# Side-chain recognition between a minibinder and shikimate kinase

The target is shikimate kinase from Flavobacteriales.

Target sequence: MNHKILHLNDRHIFLIGMMGSGKTTIGQLLAKKIMLPFIDTDALIEHSEGLSIQEIFSTKGEEYFRSLEVKCLENILNSKSGQIVACGGGLPIIAGVMEQMKRAGIVVFLASDPELAYNRIQAKSNRPLLGQIESFSQLYNSRFQTYKNANITCVANGTPDEVVLLVLNALTQFEF

Starting binder sequence: MKAEKKEEEAEESFYEKLEQLDEYAKELKKKNGTDKLTKKEIQAILSLLDAFFDKFDAELDKIEEEAKQ

All structures and changes in binding described here are computed predictions, not measurements.

## Lysine 17 to arginine, isoleucine 42 to serine, phenylalanine 52 to histidine

The binder's Lys17 hydrogen-bonds to target Gln54, while its Ile42 and Phe52 rest on target Leu139 and Gln54, respectively. The predicted consequence for complex formation is no real difference, so the starting design remains the running best. His52 gains a hydrogen bond to target Gln54 as Arg17 loses one, possibly an even trade. Ser42 still meets target Leu139.

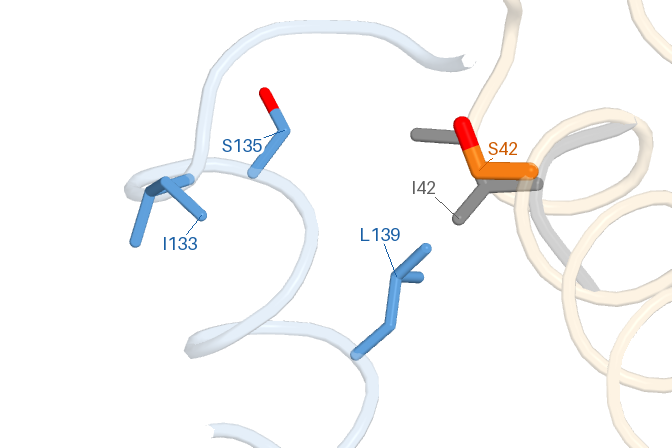
Isoleucine 42 to serine, with the old side chain gray, the new one orange, and target Ile133, Ser135 and Leu139 blue. In every panel, a dashed line is a polar contact in that particular model; the text follows the consensus of the predictions, so the two can differ.

## Serine 47 to aspartate, leucine 48 to isoleucine

Binder Ser47 hydrogen-bonds to target Arg66 and Arg143, and its neighbor Leu48 lies against target Ile53, Gln54 and Phe57. These replacements are expected to raise affinity, and both are carried forward. Asp47 forms salt bridges with both arginines and a hydrogen bond to the backbone of target Gly90. Ile48 keeps the same partners, so charge pairing is the likelier cause.

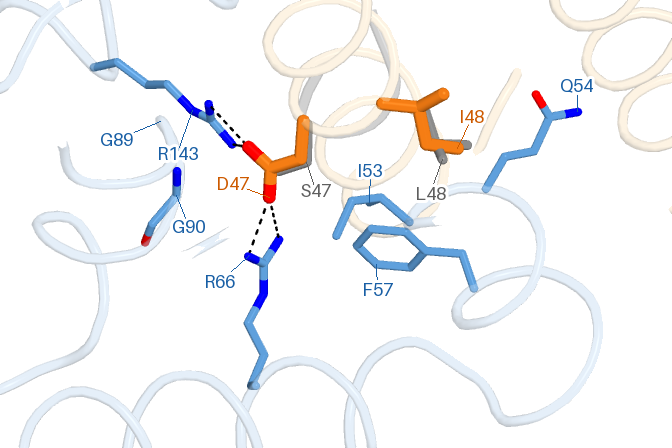
Serine 47 to aspartate and leucine 48 to isoleucine, with target Phe57, Arg66 and Arg143.

## Aspartate 22 to proline, alanine 44 to serine

Binder Asp22 pairs with target Arg127 and hydrogen-bonds to the backbone of target Leu130; binder Ala44 touches target Phe57. The computed verdict is strongly destabilizing for binding, and the candidate is dropped. No reliable bound structure emerges. Proline removes a charge and may disrupt the first helix, though the serine could also contribute.

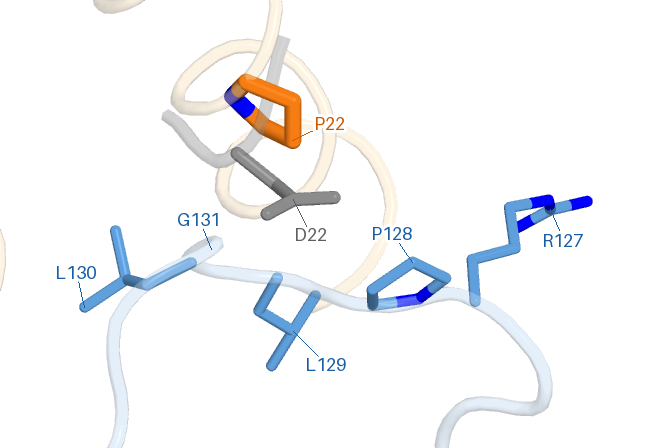
Aspartate 22 to proline, beside target Arg127, Leu129 and Leu130.

## Lysine 40 to tyrosine, aspartate 47 to glycine

Binder Lys40 touches target Glu62 and pairs with target Glu63, while binder Asp47 bridges the two target arginines. For complex formation, the prediction is a large loss, and neither replacement is kept. The binder cannot be placed with confidence. Both replacements remove charged partners, and glycine probably weakens the second helix as well.

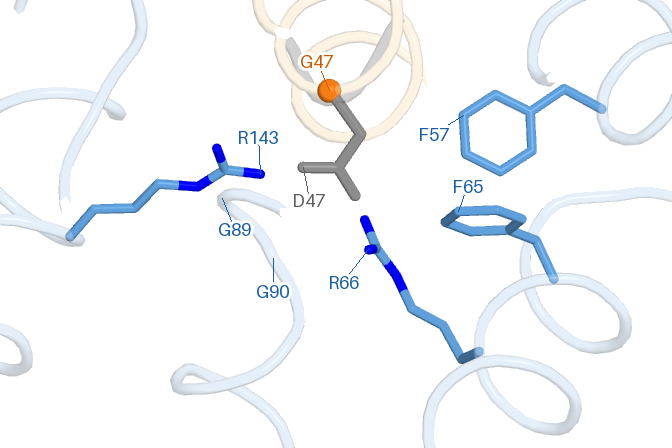
Aspartate 47 to glycine, with target Arg66, Gly90 and Arg143.

## Phenylalanine 52 to tyrosine, phenylalanine 53 to tyrosine

Binder Phe52 now only grazes target Gln54, whereas binder Phe53 sits among target Met19, Ala117, Arg120 and Ile121. The tyrosines are expected to increase affinity, and this candidate becomes the running best. Tyr52 hydrogen-bonds to target Gln54, and Tyr53 to target Arg120. The pair probably helps by adding polar contacts without sacrificing aromatic packing.

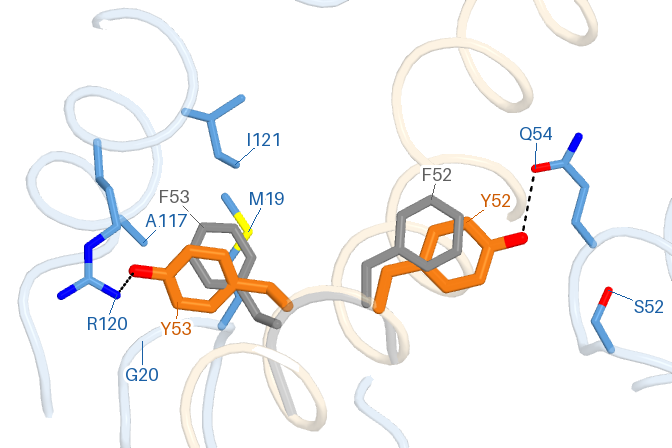
Phenylalanines 52 and 53 to tyrosine, with target Met19, Gln54 and Arg120.

## Alanine 44 to isoleucine, aspartate 54 to glutamate

Binder Ala44 rests on target Phe57, and binder Asp54 forms a salt bridge with target Lys23. The modelled verdict is neutral for binding, so the running best stands. Ile44 adds contact with target Glu62, while Glu54 exchanges the salt bridge for hydrogen bonds to the backbone of target Lys23 and Thr24. Gains and losses may cancel.

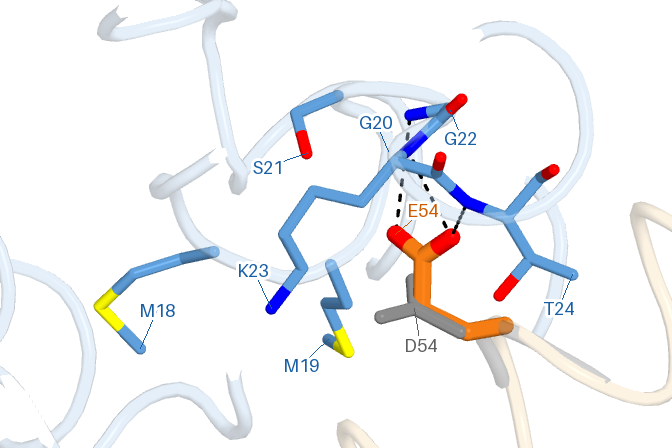
Aspartate 54 to glutamate, beside the target stretch from Met18 to Thr24.

## Lysine 29 to leucine, glutamine 43 to serine

Binder Lys29 brushes target Gln132, and binder Gln43 leans on target Leu139. The predicted effect on complex formation is negligible, and the candidate is set aside. Leu29 finds no lasting partner. Ser43 hydrogen-bonds to target Arg66 and Arg143, perhaps adding little because binder Asp47 already engages both.

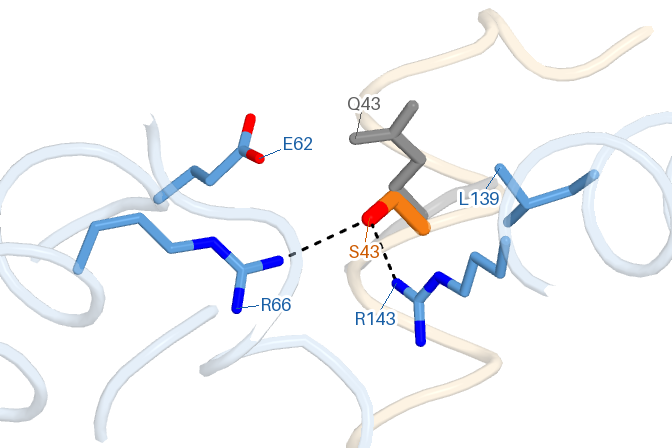
Glutamine 43 to serine, with target Arg66, Leu139 and Arg143.

## Lysine 29 to arginine, isoleucine 42 to methionine, leucine 46 to methionine

In the binder, Lys29 scarcely reaches target Gln132, Ile42 has no persistent contact, and Leu46 meets target Leu139. Affinity is expected to rise, and all three replacements enter the running best. Met42 reaches target Ser135, and Met46 fits among target Met18, Phe136, Leu139 and Arg143, while Arg29 only skims the surface. Flexible methionines plausibly fill this largely nonpolar patch better, although no replacement is tested alone.

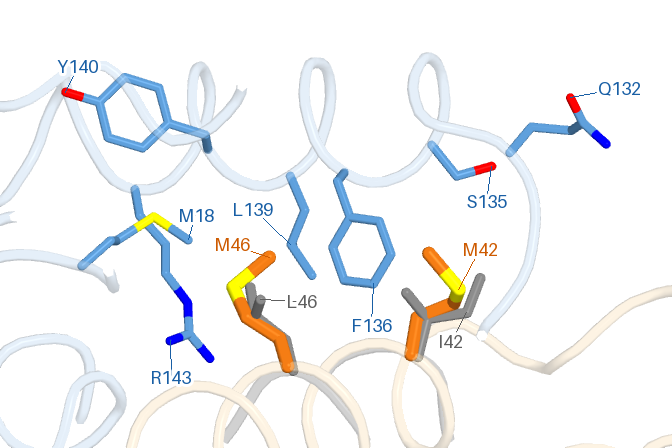
Leucine 46 and isoleucine 42 to methionine, with target Met18, Ser135, Phe136 and Leu139.

## Tyrosine 15 to phenylalanine, leucine 60 to phenylalanine

Binder Tyr15 lies on target Ile121 and hydrogen-bonds to its backbone; binder Leu60 hardly reaches target Arg120. The candidate is predicted to be neutral for binding and is not kept. Phe15 loses the hydrogen bond but covers target Ile121 and Lys124, which may compensate. Phe60 makes no stable contact.

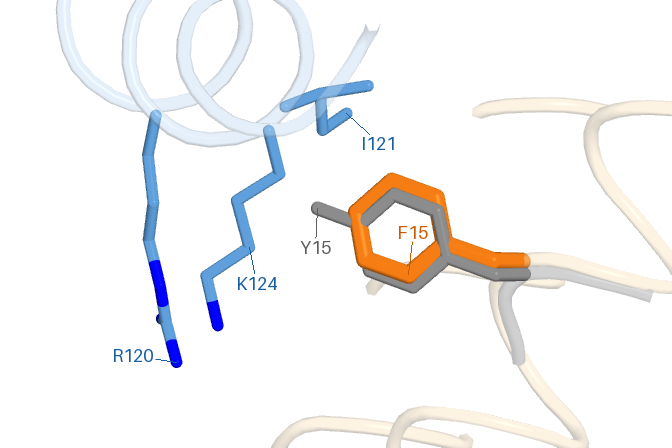
Tyrosine 15 to phenylalanine, with target Arg120, Ile121 and Lys124.

## Phenylalanine 14 to lysine, aspartate 47 to arginine, aspartate 54 to serine

In the binder, Phe14 covers target Ile121, Asp47 holds the target's arginine pair, and Asp54 lightly contacts target Lys23 and Thr24. The computed consequence for complex formation is a large loss, and the running best is unchanged. No trustworthy arrangement of the complex is found. Repulsion between Arg47 and the target arginines is a likely cause, but the other replacements may share the blame.

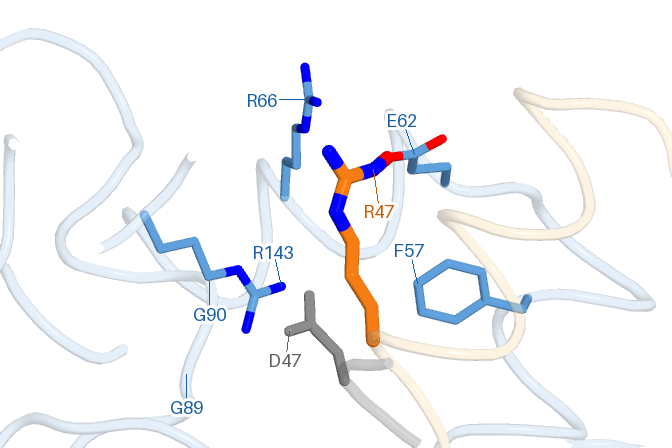
Aspartate 47 to arginine, with target Phe57, Arg66 and Arg143.

## Tyrosine 15 to methionine, isoleucine 48 to asparagine

Binder Tyr15 engages target Ile121, and binder Ile48 sits against target Gln54 and Phe57. These replacements are expected to lower affinity and are discarded. Met15 contacts target Lys124 instead, while Asn48 hydrogen-bonds to the backbone of target Gln54 but leaves Phe57. The new bond apparently does not repay the lost nonpolar packing.

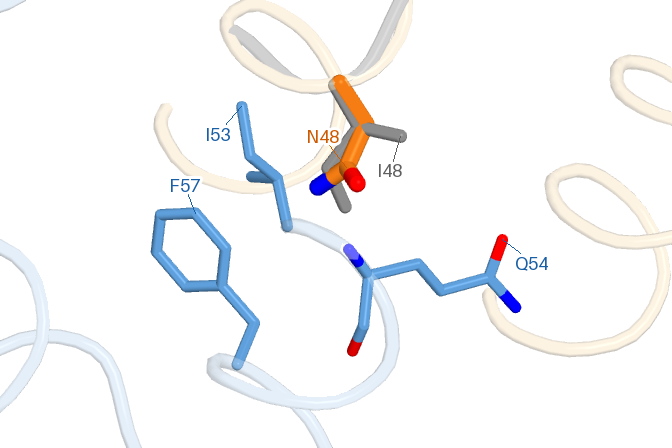
Isoleucine 48 to asparagine, with target Ile53, Gln54 and Phe57.

## Leucine 21 to isoleucine, aspartate 47 to threonine

Binder Leu21 touches target Leu130, and binder Asp47 pairs with target Arg66 and Arg143. The predicted verdict is strongly destabilizing for binding, so neither replacement survives. Ile21 loses its contact with target Leu130. Thr47 still hydrogen-bonds to both arginines, but the salt bridges and the bond to target Gly90 disappear, suggesting that a neutral group substitutes poorly for the carboxylate.

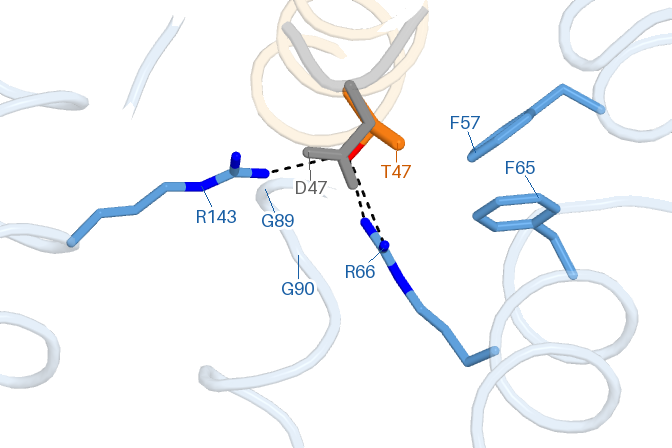
Aspartate 47 to threonine, with target Phe57, Phe65, Arg66 and Arg143.

## Glutamine 43 to histidine, alanine 51 to leucine

The binder's Gln43 and Ala51 contact target Leu139 and Asp42, respectively. Modelled complex formation shows essentially no difference, and the running best stays. His43 adds a hydrogen bond to target Arg143, and Leu51 extends to target Ile53. The contacts do not explain why these additions bring no gain.

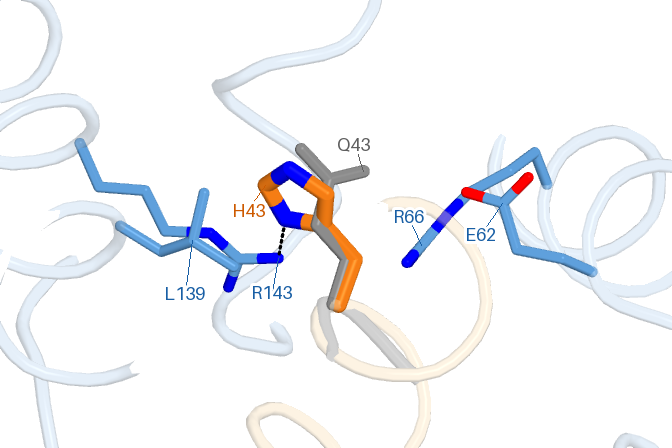
Glutamine 43 to histidine, with target Arg66, Leu139 and Arg143.

## Phenylalanine 14 to lysine, leucine 21 to phenylalanine, tyrosine 24 to phenylalanine

Along the binder's first helix, Phe14 meets target Ile121, Leu21 meets target Leu130, and Tyr24 meets target Gln54 and Ser58. Affinity is expected to fall sharply, and the candidate is rejected. Its bound position is too uncertain to assign contacts. Lys14 appears in both this and an earlier large loss, hinting that charge suits this nonpolar contact badly, but it is never tested alone.

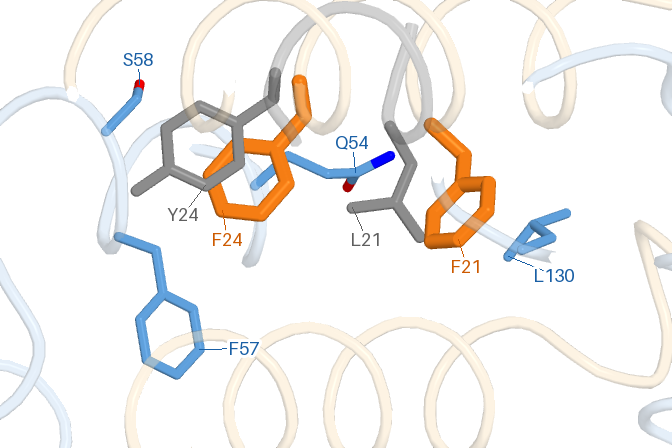
Tyrosine 24 and leucine 21 to phenylalanine, with target Gln54, Ser58 and Leu130.

## Alanine 51 to histidine, aspartate 61 to tyrosine

Binder Ala51 touches target Asp42, and binder Asp61 hydrogen-bonds to target Thr25. The computed verdict is stabilizing for binding, and both replacements join the running best. His51 reaches target Ile53 and hydrogen-bonds to target Glu46. Tyr61 spreads over target Thr25, Leu29 and Pro160 and hydrogen-bonds to target Asp161. Each ring combines wider packing with a bond to an acidic residue, so either or both may be responsible.

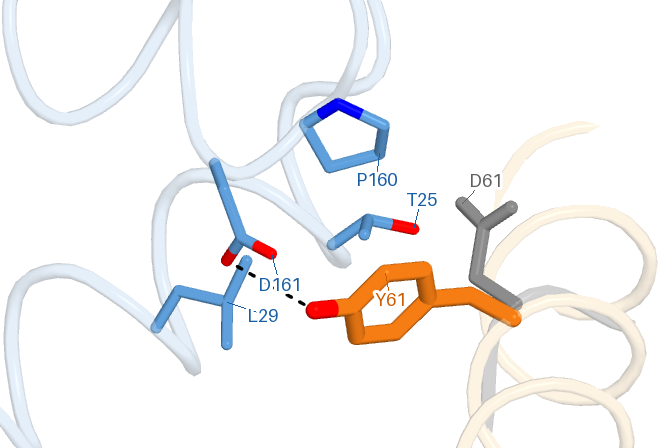
Aspartate 61 to tyrosine, with target Thr25, Leu29, Pro160 and Asp161.

## Alanine 44 to isoleucine and aspartate 54 to glutamate, revisited

In the updated binder, Ala44 again touches target Phe57, and Asp54 pairs with target Lys23. The predicted consequence for complex formation is once more no difference, and the pair is left out. Ile44 adds target Glu62, and Glu54 hydrogen-bonds along the target backbone from Gly20 to Thr24. Losing the salt bridge, and stripping water from these polar groups, may offset the new bonds.

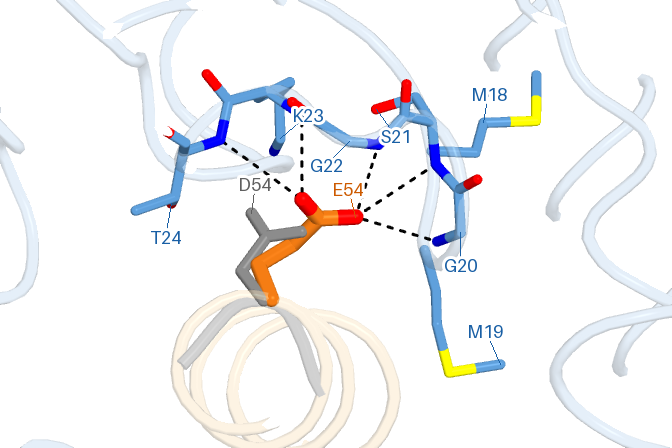
Aspartate 54 to glutamate, with target Gly20, Ser21, Gly22, Lys23 and Thr24.

## Glutamine 20 to lysine, isoleucine 48 to leucine

Binder Gln20 hydrogen-bonds through its backbone to target Gln54, and binder Ile48 contacts target Ile53, Gln54 and Phe57. The replacements are expected to leave affinity intact and are not adopted. Both new residues keep these contacts. That leucine returns without evident cost supports Asp47 as the main source of the gain when positions 47 and 48 change together.

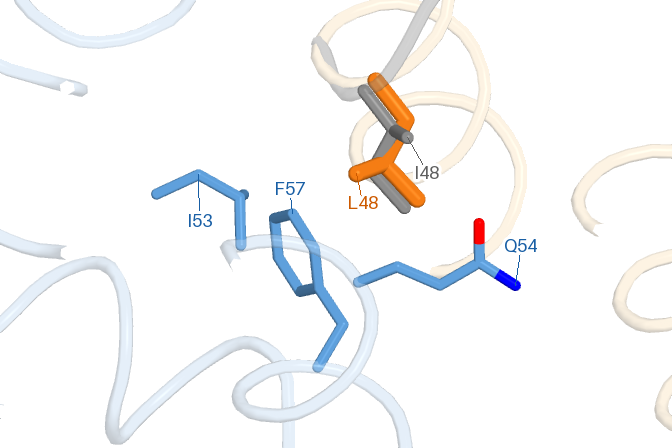
Isoleucine 48 to leucine, with target Ile53, Gln54 and Phe57.

## Aspartate 35 to glutamate, isoleucine 48 to lysine

In the binder's loop, the backbone of Asp35 hydrogen-bonds to target Gln132; binder Ile48 occupies the patch around target Ile53 and Phe57. The candidate is modelled as strongly destabilizing for binding and is dropped. Glu35 has no steady partner, and Lys48 hydrogen-bonds to target Gln54 but loses target Ile53. A charge on this nonpolar patch is probably costly, and binder Tyr15 also loses its hold on target Ile121.

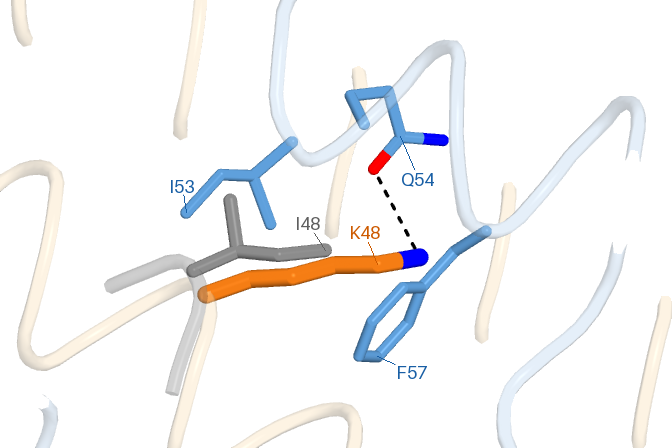
Isoleucine 48 to lysine, with target Ile53, Gln54 and Phe57.

## The resulting design and what the target favors

The overall best is the candidate that introduces His51 and Tyr61. It also carries Arg29, Met42, Met46, Asp47, Ile48, Tyr52 and Tyr53, and is predicted to bind far better than the starting design, with a confidently modelled interface.

Final binder sequence: MKAEKKEEEAEESFYEKLEQLDEYAKELRKKNGTDKLTKKEMQAIMDILDHYYDKFDAELYKIEEEAKQ

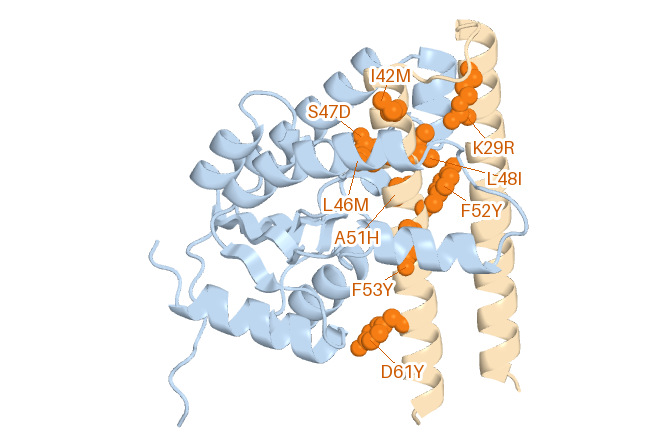
The final complex, with the target pale blue, the binder pale orange, and side chains that differ from the start as orange spheres.

The predictions most clearly favor aspartate at binder position 47, facing target Arg66 and Arg143. Around it, they favor leucine or isoleucine at 48 and, as tested together with Arg29, methionines at 42 and 46. Farther along the second helix, they prefer rings that can also hydrogen-bond: tyrosines at 52 and 53, and histidine at 51 together with tyrosine at 61.

On the binder's first helix, the predictions favor keeping aromatic residues at 14 and 15 against target Ile121, leucine at 21 against target Leu130, and aspartate at 22 opposite target Arg127. Candidates with glycine, threonine or arginine at 47, asparagine or lysine at 48, lysine at 14 or proline at 22 all lose predicted affinity, though each carries other replacements too. Extra hydrogen bonds at 43 or 54 bring no evident benefit. The predicted gains come where charge is matched, packing is extended, or a polar contact is added while packing is preserved.